# Designing a nanobody against a Methanocella transcriptional regulator

Target, a Methanocella transcriptional regulator (possibly one domain of it): MAEATVEELAGYVSGSVKRKQIVDVLNKNGSETFEALGKLTRTPRNMLEKVLKDMLEKGVIKKQNDAYALTENGVAVVNVLHSMR

Starting nanobody, numbered sequentially: QVQLQESGGGLVMTGGSLRLSCAVSGRTDGGFVVAWFRQAPGKEREFVSGMFWAGGNTYSADSVKDRFTISRDKTKNTVYLQMNSLKPEDTAVYYCAAFLLGKLVRISRPEEYDYWGQGTQVTVSS

Predicted starting complex, target first:
């Protein structure tokens, strides 16, 4: 049985400036709406929609009501990246 | 290898408070999670509260999130569980547990934890 790892997800996040920015914002602020994420990361609507859809499918973020937040695995990614200093 | 030692358990009246400590030693320079579990007689071990050591992110079971707070002191390599407004239902052996980050996580699942302390008894009387 193949298993994804936190290290693989960390590479996925850190390999994209936008994915890293979104993760950092959500870690700092807890949750943010689509509009707030666009403003905070300076990301055009079309690009943000595509990036968030992919991050949702990877299980790094979740959507609750009208807001996005990190999943447990998203938080684990942040903590791995912090541990790599 | 990680070693965990709990302390701070005891007897307390309903409504009282206790602070549990978990001293962490060994390899601690990577990403890891430390959590508290508890087990009452005849019941399964249940997740109480946990944290990601590096970032300080915390998670607590719904049943205790308003009364229990997990925290850490990096200089003492110690994790704490502050338990307030204690109830007889909180009576259990409390365990400190840890795992190193690697596989995808389910922080509330005891099978994810590789290292366990010996446990400390908390008894809440009427």
């Amino acid at each position: 049985m193949a298993e994804a790892t936190v290290e693989e997800l960390a590479g996925y996040v850190s390999g994209s400036v936008k994915r890293k920015q979104i993760v950092d914002v959500l870690n700092k602020n807890g949750s943010e709406t689509f509009e707030a994420l666009g403003k905070l990361t300076r990301t055009p609507r079309n690009m943000l929609e595509k990036v968030l859809k992919d991050m949702l499918e990877k299980g790094v973020i979740k959507k609750q009501n009208d807001a996005y937040a990190l999943t447990e695995n998203g938080v684990a990614v942040v903590n791995v990246l912090h541990s790599m200093r | 290898q990680v070693q965990l030692q709990e302390s701070g358990g005891g007897l307390v009246m309903t409504g009282g408070s206790l602070r549990l400590s978990c001293a962490v030693s060994g390899r601690t320079d990577g990403g890891f999670v430390v959590a508290w579990f508890r087990q009452a007689p005849g019941k399964e071990r249940e997740f109480v509260s946990g944290m990601f050591w590096a970032g300080g992110n915390t998670y607590s079971a719904d049943s205790v999130k308003d009364r229990f707070t997990i925290s850490r002191d990096k200089t003492k390599n110690t994790v704490y569980l502050q338990m307030n407004s204690l109830k007889p239902e909180d009576t259990a052996v409390y365990y400190c547990a840890a795992f190193l980050l690697g596989k995808l996580v389910r922080i509330s699942r005891p099978e994810e934890y590789d290292y366990w302390g010996q446990g400390t008894q908390v008894t809440v009387s009427s």

All structures and outcomes here come from computer predictions, not from laboratory measurements.

## 1. What does K103I do in CDR3?

Prediction: K103I greatly weakens binding. The nanobody's Lys103 only grazes target Glu3 and Val6, yet the mutant has no reliable docked position. Lysine's positive charge may suit this acidic end of the target, though such light contact leaves the cause uncertain.

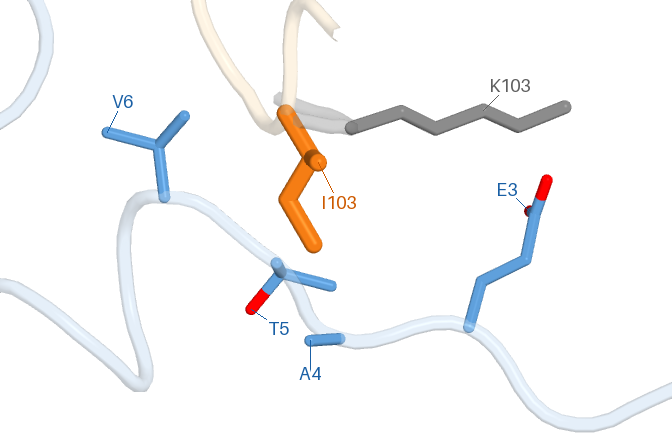
K103I overlaid on the earlier pose near target Glu3 and Val6, with the old side chain gray, the new one orange and target residues blue. These views use one predicted model apiece and draw its polar contacts as dashes; the text goes by what most predictions agree on, which may be fewer bonds.

## 2. How do G31I and L104T fare together?

Prediction: The pair weakens binding. In CDR1, Gly31 hydrogen-bonds to target Ser83 through its backbone, while CDR3's Leu104 rests against target Ala4, Thr5, Val6, Leu9 and Asn73. The mutant cannot be placed with confidence. Polar threonine may suit that largely nonpolar patch poorly, but either mutation could be responsible.

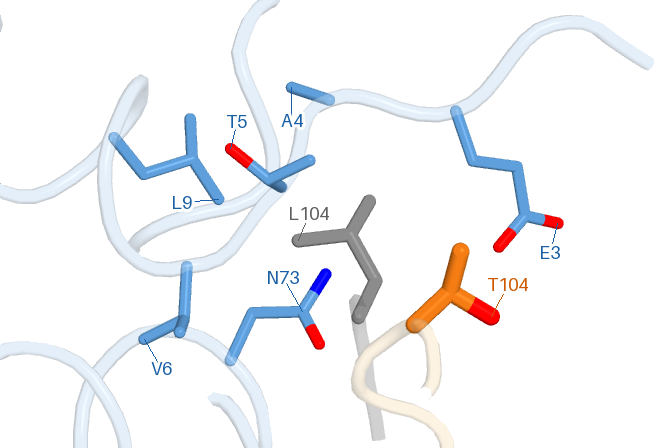
L104T with target Ala4, Thr5, Val6, Leu9 and Asn73.

## 3. What about A54S with G102L?

Prediction: The effect on binding is negative. CDR2's Ala54 merely brushes target Asn79, His82 and Ser83, and CDR3's Gly102 forms a backbone-to-backbone hydrogen bond with target Val6. The mutant's pose is uncertain, so the added hydroxyl and the added bulk both remain suspects.

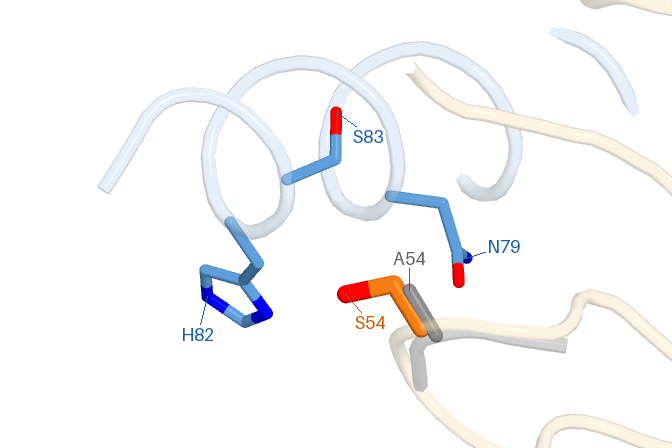
A54S beside target Asn79, His82 and Ser83.

## 4. What happens with G102I alone?

Prediction: Binding is essentially unchanged. Ile102 keeps glycine's hydrogen bond to target Val6 and adds no contacts. That bond uses only backbone atoms, which probably explains the tolerance. The starting sequence remains the working design.

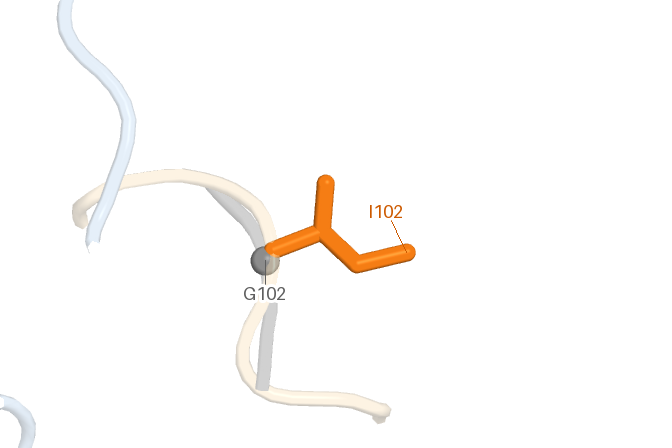
G102I, with no target residue close enough to be drawn.

## 5. How does N57G affect CDR2?

Prediction: N57G weakens binding. The nanobody's Asn57 hydrogen-bonds to target Asn27 and Asn79 and leans on Val75. An amide can both donate and accept hydrogen bonds, making it a natural partner for other asparagines. Glycine removes that group, plausibly explaining why no clear pose emerges.

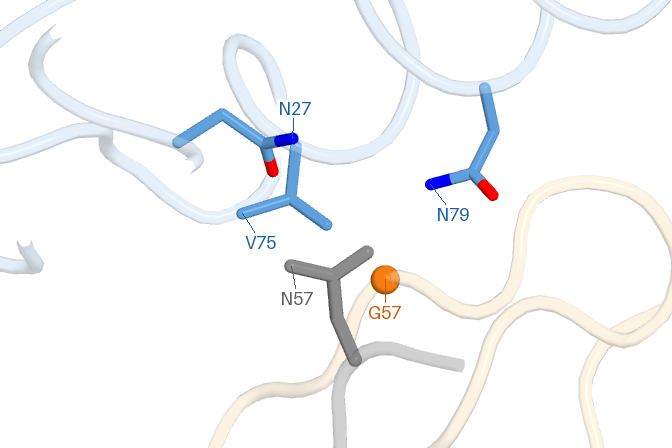
N57G with target Asn27, Val75 and Asn79.

## 6. What comes of combining F52S and I107L?

Prediction: Binding is much weaker. CDR2's Phe52 lies against Val75, Ala76 and Asn79 on a target helix. CDR3's Ile107 touches target Glu72 and hydrogen-bonds to it through the backbone. The mutant docks unconvincingly. Losing the aromatic ring is the larger chemical change, but this pair cannot isolate it.

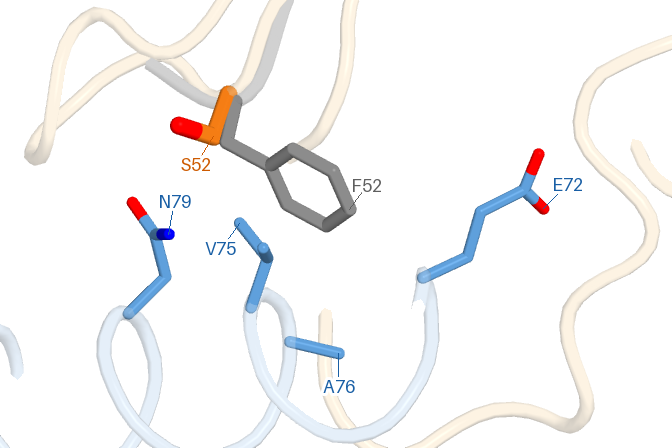
F52S overlaid on the earlier pose near target Val75, Ala76 and Asn79.

## 7. What does F52W change?

Prediction: The effect is strongly negative. Tryptophan is aromatic like phenylalanine, yet the mutant has no dependable pose. Its larger double ring may not fit the space beside target Val75, Ala76 and Asn79.

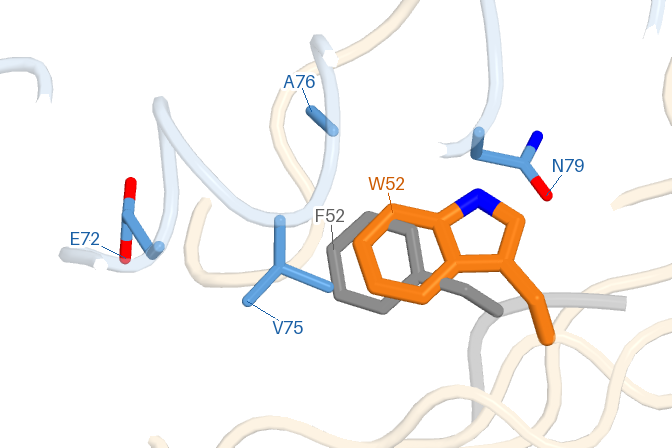
F52W with target Glu72, Val75, Ala76 and Asn79.

## 8. How does G30D with G55L turn out?

Prediction: The pair greatly strengthens binding. In CDR2, Leu55 keeps glycine's backbone hydrogen bond to target Asn79 and adds side-chain packing against Val78, Asn79 and His82. Neighboring Ala54 settles against Asn79 too, while the nanobody's Leu101 loses target Ala76. In CDR1, Asp30 only skims target Ser83, as glycine did.

Leucine's added nonpolar surface is the likelier source of the gain, though neither mutation is tested alone. Both enter the working design.

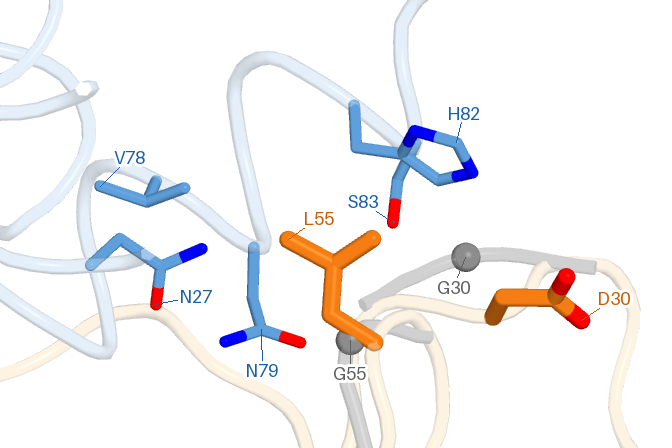
G55L and G30D with target Val78, Asn79, His82 and Ser83.

## 9. What do L101Y and G102W do in CDR3?

Prediction: Together they weaken binding sharply. Tyr101 keeps leucine's contact with target Val80 and adds Asn79. Trp102, however, loses the backbone bond to target Val6 and scarcely reaches Thr5. The nanobody's Gly31 also loses its bond to target Ser83. Two adjacent large rings may push the loop out of position.

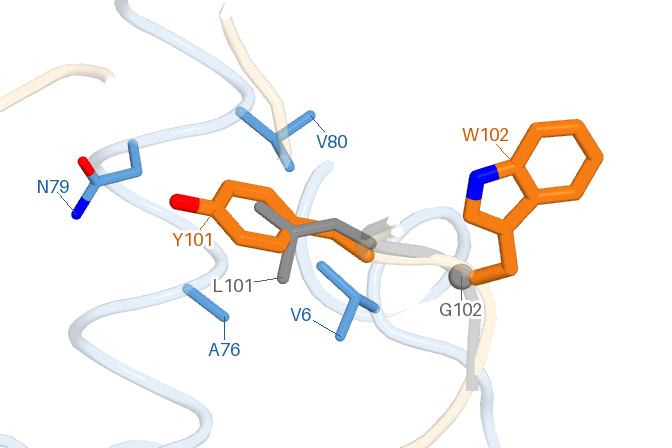
L101Y and G102W with target Val6, Ala76, Asn79 and Val80.

## 10. What is the effect of L55F?

Prediction: Binding weakens greatly. Phe55 touches the same target residues as leucine (Val78, Asn79 and His82) and keeps the backbone bond. Elsewhere, the nanobody's Ala54 gains a backbone bond to target Asn79 and Leu101 regains target Ala76, while Gly31 loses its bond to target Ser83. These shifts do not explain so large a drop.

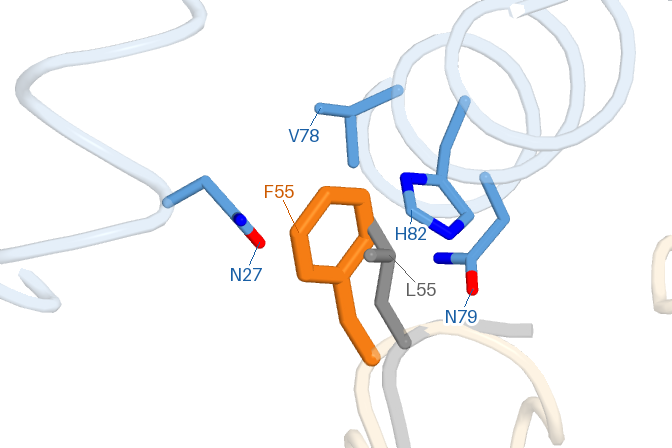
L55F with target Val78, Asn79 and His82.

## 11. How does A54P pair with L104I?

Prediction: The effect is heavily negative. In the working design, Ala54 meets target Asn79, and Leu104 meets target Ala4, Thr5 and Asn73. The mutant's placement is unresolved. Proline may constrain the CDR2 backbone awkwardly, or isoleucine's shape may disturb CDR3.

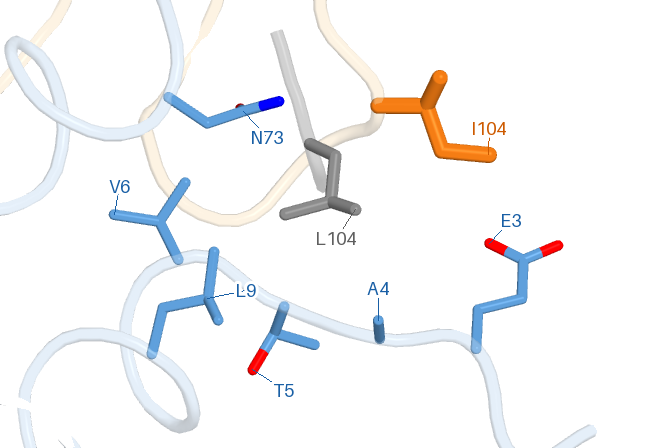
L104I overlaid on the earlier pose near target Ala4, Thr5 and Asn73.

## 12. And A54F with V105D?

Prediction: These mutations weaken binding substantially, leaving no trustworthy pose. Phenylalanine adds bulk where Ala54 sits against target Asn79. CDR3's Val105 forms a backbone hydrogen bond with target Asn73, and aspartate would put a negative charge near target Glu72. Crowding and repulsion are both plausible.

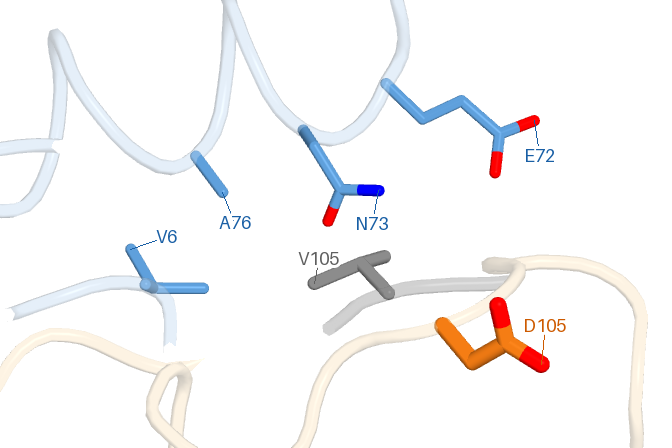
V105D overlaid on the earlier pose near target Glu72, Asn73 and Ala76.

## 13. What does F52S do by itself?

Prediction: F52S alone greatly weakens binding, and the docking is again ambiguous. Small, polar serine presumably cannot cover target Val75, Ala76 and Asn79 as the ring does. Taken with F52W, this suggests a site that is particular about size and shape.

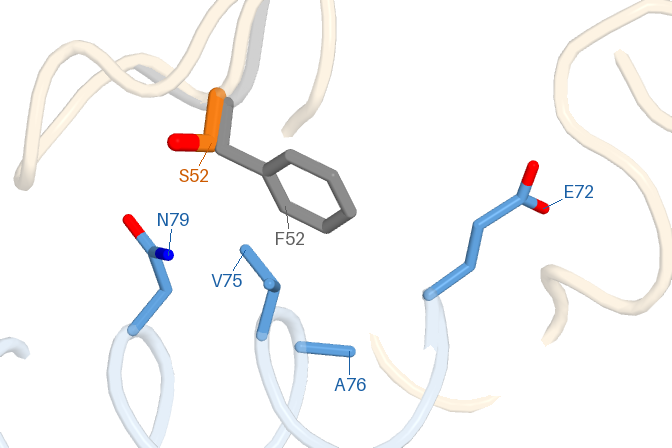
F52S overlaid on the earlier pose beside target Val75, Ala76 and Asn79.

## 14. How does CDR3 respond to L104V?

Prediction: L104V strengthens binding. Val104 trades leucine's contacts with target Ala4, Thr5 and Asn73 for one with Glu3. The nanobody's Arg106 gains a salt bridge to that same glutamate, Gly102 adds a backbone bond to target Glu7, and Leu101 recovers target Ala76, although Gly31's bond to target Ser83 goes. The shorter nonpolar side chain may let the whole loop seat better. L104V joins the working design.

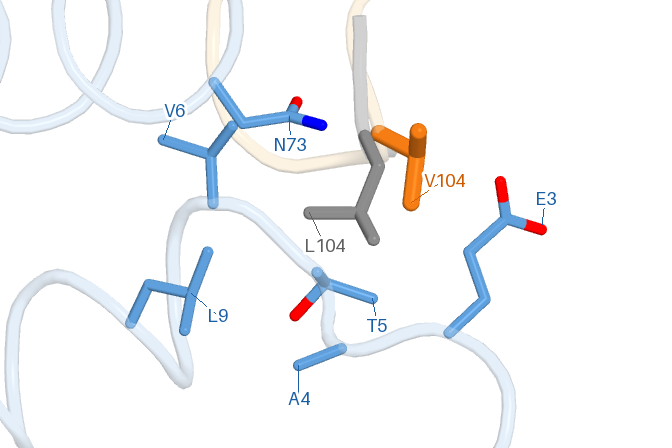
L104V with target Glu3, Ala4, Thr5 and Asn73.

## 15. What follows from G31R and F99M?

Prediction: The effect is positive. Gly31 now hardly reaches target Ser83, whereas Arg31 lies against both Val80 and Ser83, perhaps using its long hydrocarbon stem. CDR3 position 99 makes no consistent target contact as either phenylalanine or methionine. Arginine is the more visible contributor, but an indirect effect of methionine is possible. The working design takes both.

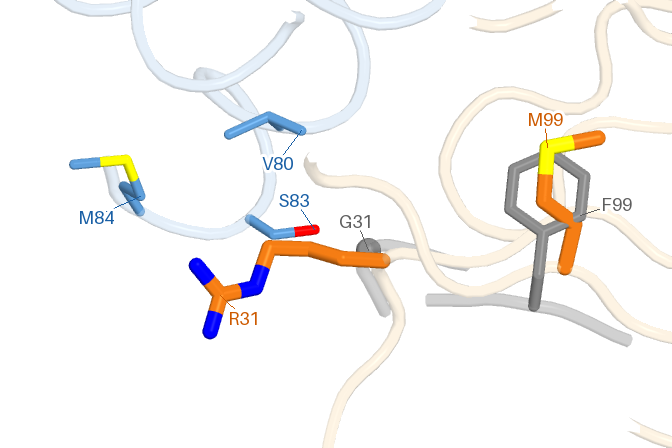
G31R and F99M with target Val80, Ser83 and Met84.

## 16. What happens when G102I accompanies I107H?

Prediction: Binding becomes far weaker, with no well-defined pose. Histidine replaces the nonpolar Ile107 that rests on target Glu72, and may fit poorly there. G102I made little difference earlier, but Gly102 now bonds to the backbones of both target Val6 and Glu7, so it may have become harder to replace.

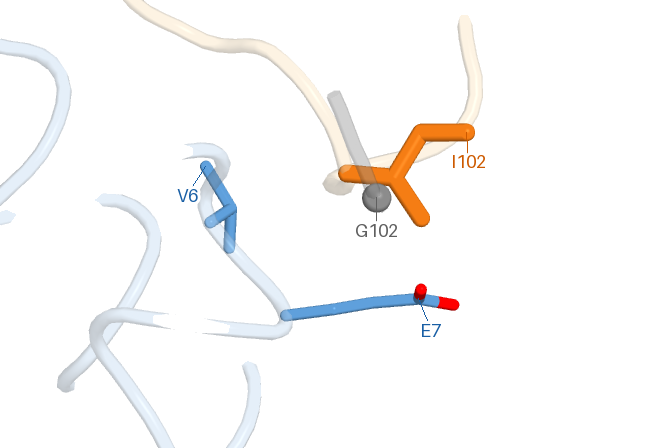
G102I overlaid on the earlier pose near target Val6 and Glu7.

## What the predictions favor

The best design is mutant 15, carrying G30D, G31R, G55L, F99M and L104V. It has a confidently modelled interface and is predicted to bind far more strongly than the starting nanobody.

Final sequence: QVQLQESGGGLVMTGGSLRLSCAVSGRTDDRFVVAWFRQAPGKEREFVSGMFWALGNTYSADSVKDRFTISRDKTKNTVYLQMNSLKPEDTAVYYCAAMLLGKVVRISRPEEYDYWGQGTQVTVSS

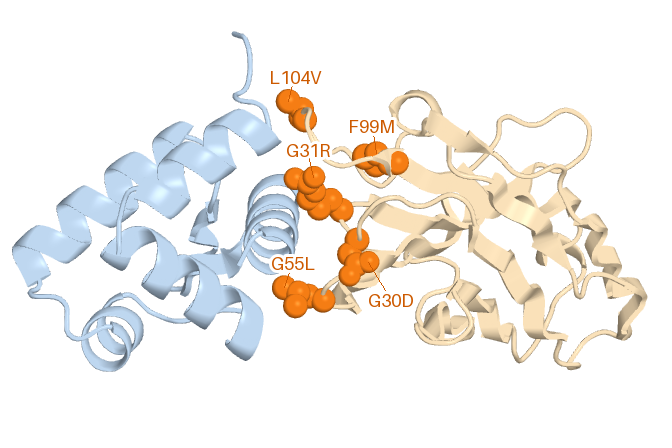
The final complex, with the target pale blue, the nanobody pale orange and side chains that differ from the start as orange spheres.

Along the target helix from Glu72 to Ser83, the predictions favor closely fitted side chains: phenylalanine at nanobody position 52, leucine at 55 and an asparagine at 57 that bonds to target Asn27 and Asn79. The nanobody's Arg31, Ala54, Tyr59, Leu101 and Ile107 complete the coverage of this helix.

At the target's N-terminal end, they favor CDR3 backbone hydrogen bonds from Gly102 and Lys103, a compact valine at 104, and Arg106 paired with target Glu3. The backbones of the nanobody's Val105 and Ile107 also hold target Asn73 and Glu72.

The clearest things to avoid in the nanobody are serine or tryptophan at 52, phenylalanine at 55, glycine at 57 and isoleucine at 103. Large rings at 101 and 102, proline or phenylalanine at 54, aspartate at 105 and histidine at 107 also look unfavorable, though each appears only in a double mutant.